Changing an antibody Fv against an archaeal Lrp/AsnC family transcriptional regulator

Target sequence: MVVGYILIKTEAAKEHSVYERLKHIEEVVEVHALFGEYDFIVKLEAEDFNKLGEIVVDKIRAIDGVKDTETLTGPDTLSF

Starting Fv, numbered sequentially along each chain: VH: EVKLEESGGGLVQPGGSMKLSCAASGFTRNPNHVDWVRQSPEKGLEWVAEIAHKSQGGAIHYAESVKGRFTVSRDDSKSSVYLQMNSLRAEDTGIYYCSGNVLKYWGQGTLVTVSA VL: QVVLTQSPGIMSASPGEKVTITCSASSSLLELYWFQQKPGTSPKLWIYSTSNLASGVPARFRGSGSGTSYSLTISRMEAEDAATYYCQQSDDTPYTFGGGTKLEIK

Predicted starting complex, target first:
Amino acid sequence: MVVGYILIKTEAAKEHSVYERLKHIEEVVEVHALFGEYDFIVKLEAEDFNKLGEIVVDKIRAIDGVKDTETLTGPDTLSF
Amino acid sequence: EVKLEESGGGLVQPGGSMKLSCAASGFTRNPNHVDWVRQSPEKGLEWVAEIAHKSQGGAIHYAESVKGRFTVSRDDSKSSVYLQMNSLRAEDTGIYYCSGNVLKYWGQGTLVTVSA
Amino acid sequence: QVVLTQSPGIMSASPGEKVTITCSASSSLLELYWFQQKPGTSPKLWIYSTSNLASGVPARFRGSGSGTSYSLTISRMEAEDAATYYCQQSDDTPYTFGGGTKLEIK
């Protein structure tokens, strides 16, 4: 099980419809609206990184109104 | 095994109140989205309300026909969602379902009858 | 809100017949959902995202369409297919359902 955070930039006036589509993606475990350049950040849980990439391309980027995405992945946690 | 189970339905007079419960089990975590949908012979299937988990933005929406009279809430420590129905009308009569993950999973329904 | 109009309201089919149920939307949709309901039970998700069969749905079912025009097709009617079928949209709240098509076996 791996985790990725996806920043989502939407076309103007498409924020609501993109949010409605995100609701249908079961691998999306968190959705947060943002101010600034990106409109959403989502947390994905997937079987592996290959599957994570498939979700981003086939389910998130395929949503009408998604202009761009940035995928952020890393180790589980950093200990300080 | 995902399960949703409604309870709390029954007979109520117009203008009365009733609280429905939806118990969720089998989800990896509590349901991300829960919707209330009702069904009557006159109107068929009618979406009533939604409540999202806080991790999903926590949005709450109502159908115009129930706005101001119905309140949806959730208690994640009990894995439960509630529909508080006030100022009930005959038109609110029907079978009330709770549904999870945007209408993917459905409970068995609970009957609400609003009759003088 | 998006209005979904199903046709026909009621129909009968003999075993082995091809069945087509239609759903038209008052505005363009990205995708459409279908539910099957038998008396005394809750609706079941039958077809999701226009053309994908839900788990356990027989391969004789097919969903198709785009924009404002969608259909559910059964290639060969079987007795167990007798039920009411509802189309549904989740593109925007309020979510809306079609009026249903009651499919009976002859």

All structures and binding outcomes here are computed predictions rather than measurements.

Design 1. Light Y33K/D92S replaces a tyrosine that stacks against and hydrogen bonds to target H24, and an aspartate that hydrogen bonds to target H16 near target E20. The pair makes for a worse predicted binder than the starting baseline. The model cannot place this Fv reliably. Losing the ring against H24 is a plausible cause, though the two changes are not separated.

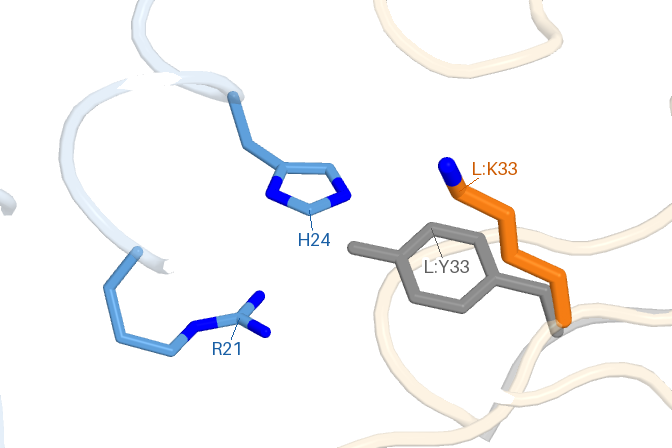
Light Y33K, laid onto the baseline pose near target R21 and H24, with the old side chain gray, the new one orange and target residues blue. The close-ups each come from a single predicted structure, whose polar contacts are dashed; the text follows the consensus of the predictions, so the two can differ.

Design 2. Heavy Q56A shortens a CDR-H2 glutamine whose side chain hydrogen bonds to the backbone of target V28 and V29, and whose own backbone bonds to target Y19. The result is a weaker predicted hit than the baseline. No dependable pose emerges, probably because a methyl group is too small to engage this patch.

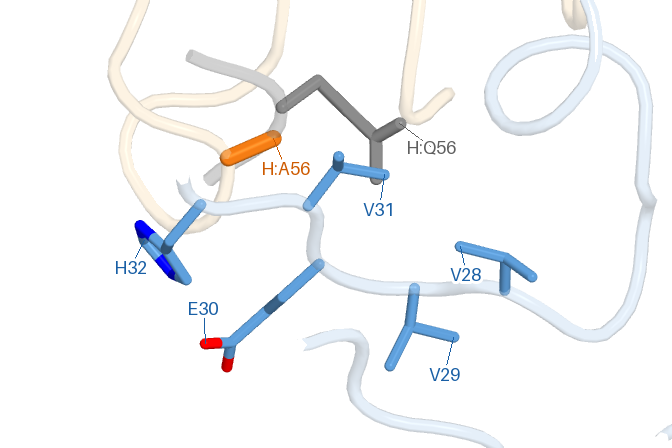
Heavy Q56A beside target V28 through H32.

Design 3. Heavy V102Q changes a CDR-H3 valine resting against target K23 and H24. This is predicted to be an affinity-reducing change. The binding mode becomes uncertain, and glutamine may simply be too long for the space against the helix.

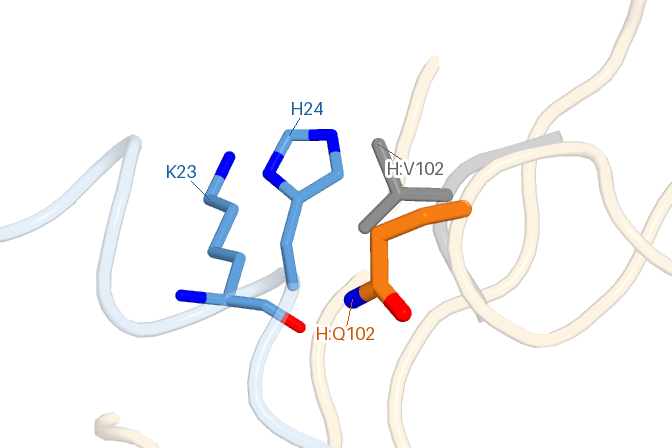
Heavy V102Q, laid onto the baseline pose near target K23 and H24.

Design 4. Heavy G57A/K104Y alters a glycine that grazes target V31 and a lysine that lies against target E26 in a salt bridge. In the model, this makes for a worse binder. The complex has no trustworthy arrangement. Tyrosine cannot replace the charge pairing, and alanine may strain the loop, so either could be responsible.

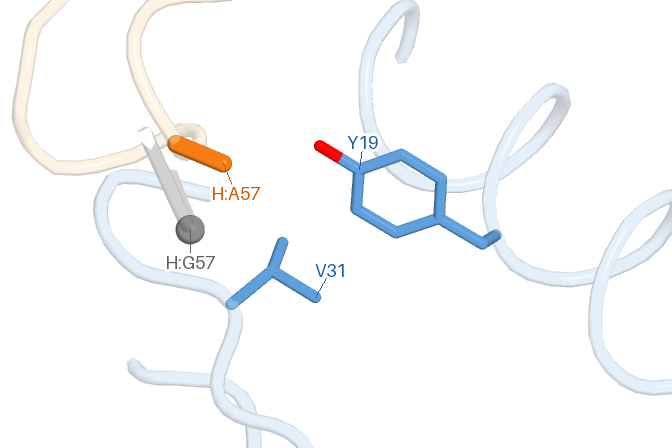
Heavy G57A near target Y19 and V31.

Design 5. Heavy R29L removes a CDR-H1 arginine that leans on target V29 and forms a salt bridge with target E45. The prediction is a weaker hit than the baseline. Its placement is unresolved. Leucine offers neither charge nor side-chain hydrogen bonds, which suggests that this position needs some polar contact.

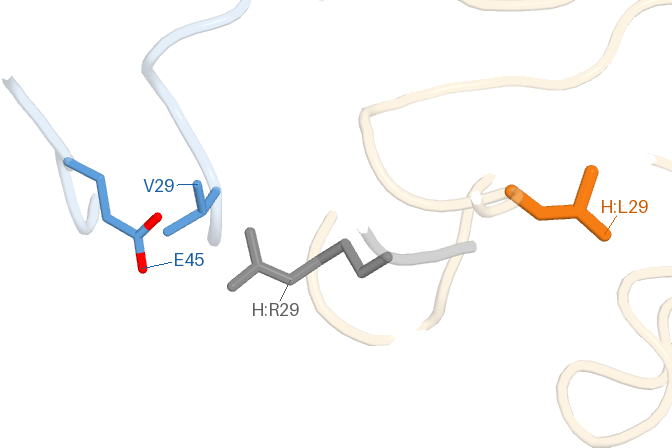
Heavy R29L, laid onto the baseline pose near target V29 and E45.

Design 6. Light D92L replaces the aspartate that hydrogen bonds to target H16 while sitting close to the like charge of target E20. The change is predicted to be roughly affinity-neutral, and the baseline stays. Leucine only brushes H16, so relief from repulsion may offset the lost bond. This also makes Y33K the likelier problem in design 1, although serine is never tested alone.

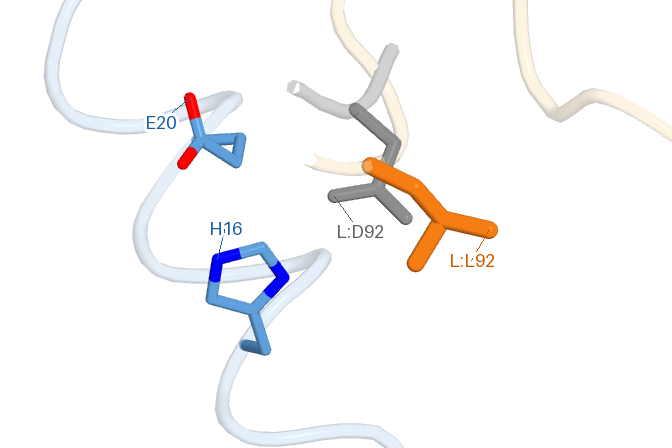
Light D92L near target H16 and E20.

Design 7. Light S90L/D91Y enlarges a CDR-L3 serine in faint contact with target E20, R21 and H24, and replaces an aspartate salt-bridged to R21. Together they make for a worse computed binder. The prediction settles on no convincing pose. Crowding against the helix and loss of the charge pair are both possible reasons.

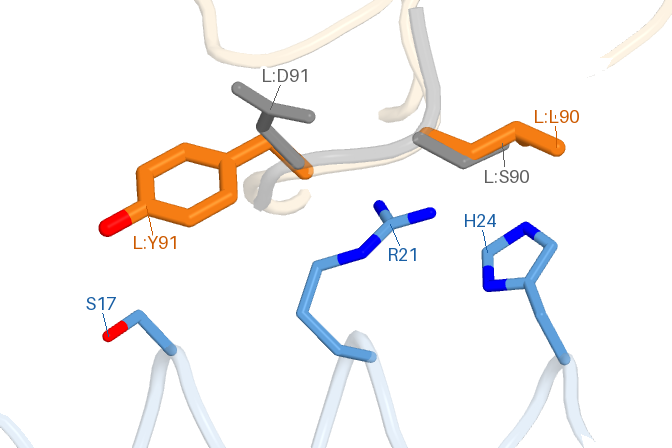
Light S90L/D91Y, laid onto the baseline pose near target S17, R21 and H24.

Design 8. Heavy Q56W puts tryptophan in place of the glutamine that bonds to the backbone of target V28 and V29. It is a far stronger predicted hit and becomes the baseline. The indole nestles against target Y19, L22, K23, V28 and V31, while the bonds to Y19 and the V28 backbone persist. Tryptophan probably suits this largely hydrophobic patch because it combines a broad nonpolar face with a hydrogen bond donor. Heavy R29 also trades its salt bridge with target E45 for a bond to the target V29 backbone, so that bridge appears dispensable.

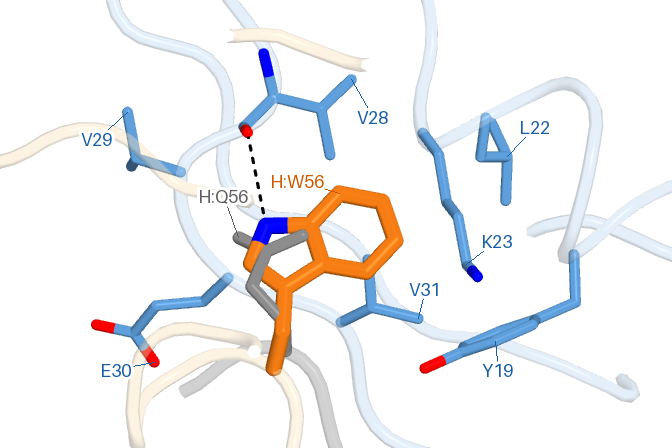
Heavy Q56W among target Y19, L22, K23 and V28 through V31.

Design 9. Light D91E/Y95S lengthens the aspartate paired with target R21 and shortens a tyrosine that hydrogen bonds to target E20 and K23. The combination is modelled as affinity-reducing. Light E91 loses the salt bridge and merely skims E20, while light S95 makes no lasting contact. Heavy-chain contacts around target V28 and V29 shift too. Reach seems to matter as well as chemistry, since glutamate keeps the charge and serine keeps a hydroxyl.

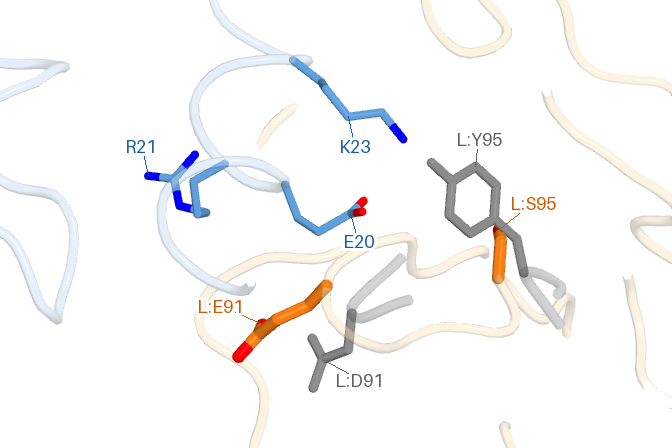
Light D91E/Y95S near target E20, R21 and K23.

Design 10. Heavy N101Y with light Y95R changes an asparagine lying against target E26 and the tyrosine bonded to target E20 and K23. This makes for a worse predicted binder. Heavy Y101 still rests on E26, but light R95 loses both bonds and brings positive charge close to K23. Light S90 and D92 also lose their bonds to target R21 and H16. Position 95 is the likelier culprit, though it is not isolated.

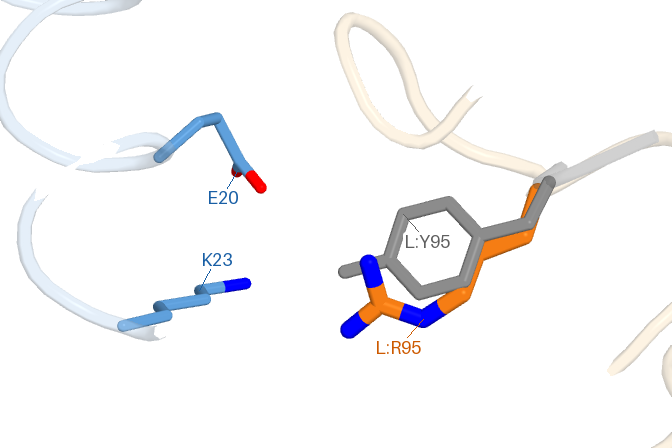
Light Y95R near target E20 and K23.

Design 11. Heavy S55V replaces a serine that hydrogen bonds to the backbone of target V29, touches target E30 and pairs backbone to backbone with target V31. The model gives a weaker hit than the baseline. Valine keeps the E30 and V31 contacts but has no hydroxyl for V29, and heavy W56 shifts its bond from target V28 to V29. The hydroxyl likely helps hold this loop in register with the target strand.

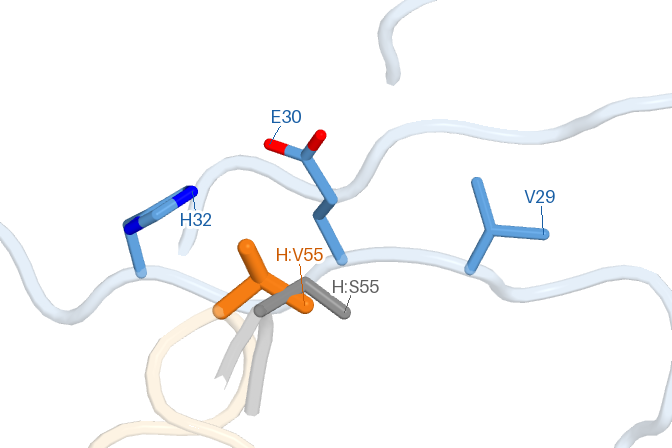
Heavy S55V near target V29, E30 and H32.

Design 12. Heavy H33N/W56S changes a histidine lying against target K23 and the tryptophan seated among target Y19, L22, K23, V28 and V31. The pair is predicted to be strongly affinity-reducing. No credible complex forms. Emptying the hydrophobic patch would fit designs 2 and 8, though H33N may contribute.

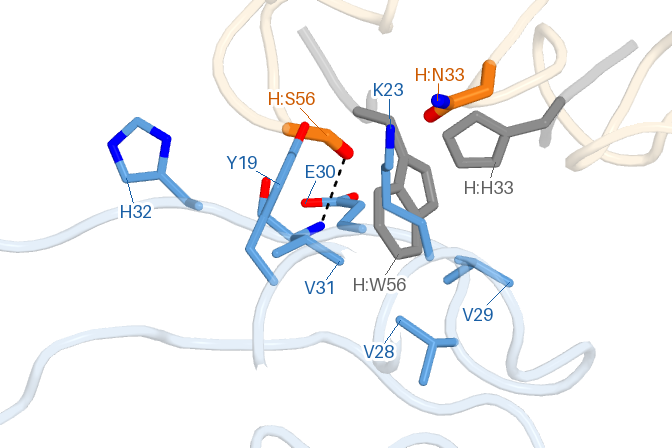
Heavy H33N/W56S near target Y19, K23 and V28 through H32.

Design 13. Heavy H33E/V102N replaces two residues that press on target K23, the valine also touching target H24. Predicted binding is about unchanged, and the baseline stays. Heavy E33 forms a salt bridge with K23 but approaches the like charge of target E20, and heavy E50 loses its own bridge to K23. Heavy N102 still lies against K23, bonds to the E20 backbone and uses its own backbone to bond to H24. Gains and losses seem to cancel. Alongside design 3, this hints that length matters more than polarity at position 102.

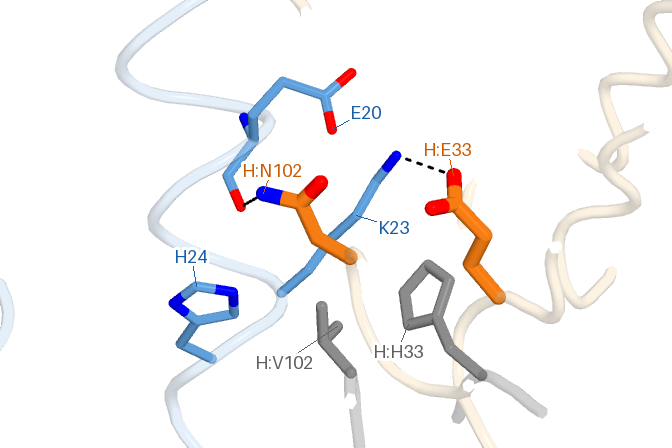
Heavy H33E/V102N near target E20, K23 and H24.

Design 14. Heavy S55T with light L30S changes the serine bonded to the target strand and a CDR-L1 leucine that now only grazes target S17, R21 and D64. This is a stronger predicted hit, and both changes enter the baseline. Heavy T55 keeps all of serine's contacts, including the bond to the target V29 backbone, while light S30 adds a hydrogen bond to R21. Either change could supply the gain. Threonine is branched like valine, which supports the missing hydroxyl as the trouble in design 11.

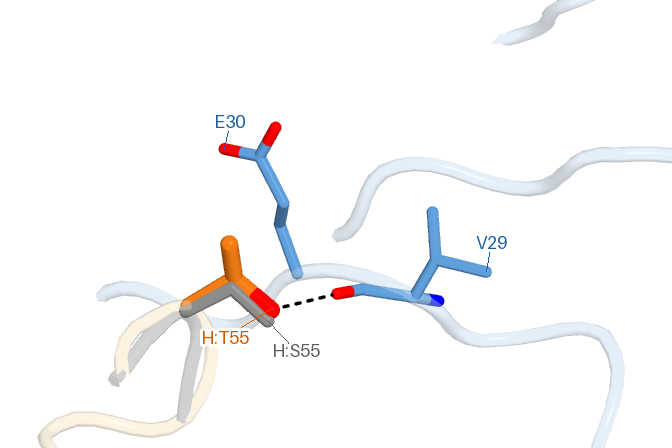
Heavy S55T near target V29 and E30.

Design 15. Light E31Y/S90Y replaces a glutamate that lies along target R21 in a salt bridge, and a serine whose backbone bonds to R21. The model treats the pair as affinity-reducing. Light Y31 still touches R21 and light Y90 meets target H24, but both original polar links disappear. Light Y33 gains a bond to R21, which apparently does not compensate for them.

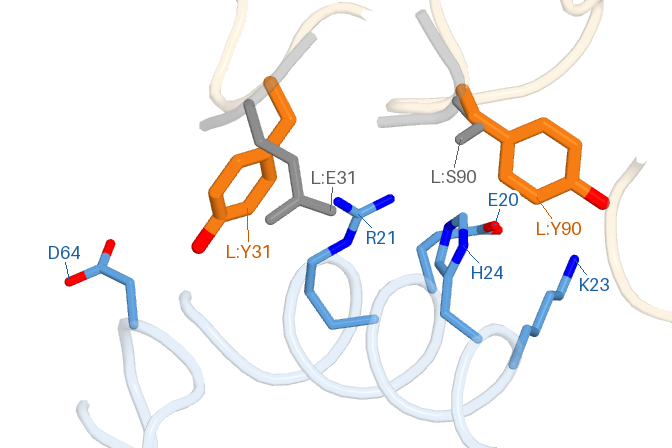
Light E31Y/S90Y near target E20, R21, K23, H24 and D64.

The best Fv is design 14, carrying heavy S55T/Q56W and light L30S. It is predicted to bind far better than the start, with moderate confidence in the modelled interface.

Final sequence: VH: EVKLEESGGGLVQPGGSMKLSCAASGFTRNPNHVDWVRQSPEKGLEWVAEIAHKTWGGAIHYAESVKGRFTVSRDDSKSSVYLQMNSLRAEDTGIYYCSGNVLKYWGQGTLVTVSA VL: QVVLTQSPGIMSASPGEKVTITCSASSSLSELYWFQQKPGTSPKLWIYSTSNLASGVPARFRGSGSGTSYSLTISRMEAEDAATYYCQQSDDTPYTFGGGTKLEIK

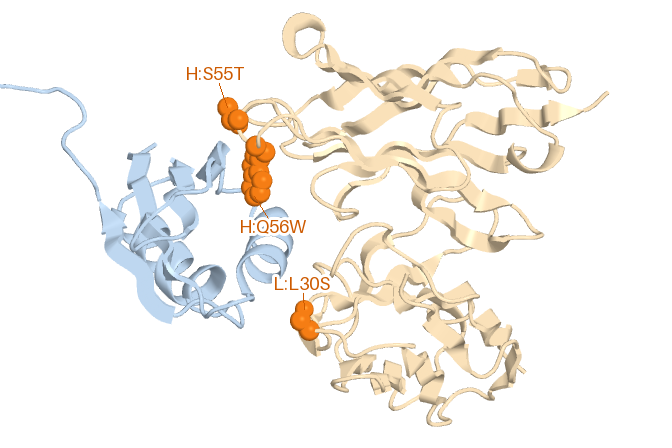
The whole final complex, with the target pale blue, the Fv pale orange and side chains that differ from the start as orange spheres.

Against this target, the predictions favor above all a large aromatic residue at heavy 56, with tryptophan covering the patch formed by target Y19, L22, K23, V28 and V31. Beside it, they favor a small hydroxyl-bearing residue at heavy 55 and arginine at heavy 29, both bonding to the target V29 backbone. Heavy 102 appears to need a compact side chain, while light 92 tolerates leucine as well as aspartate.

Evidence from paired changes also favors complementary polar partners: light S30, E31 and D91 around target R21, heavy K104 at target E26, and tyrosines at light 33 for target H24 and light 95 for target E20 and K23. The predictions argue against shrinking heavy 56, removing the hydroxyl at heavy 55, adding bulk at light 90, placing positive charge beside target K23, or trading salt bridges for aromatic rings.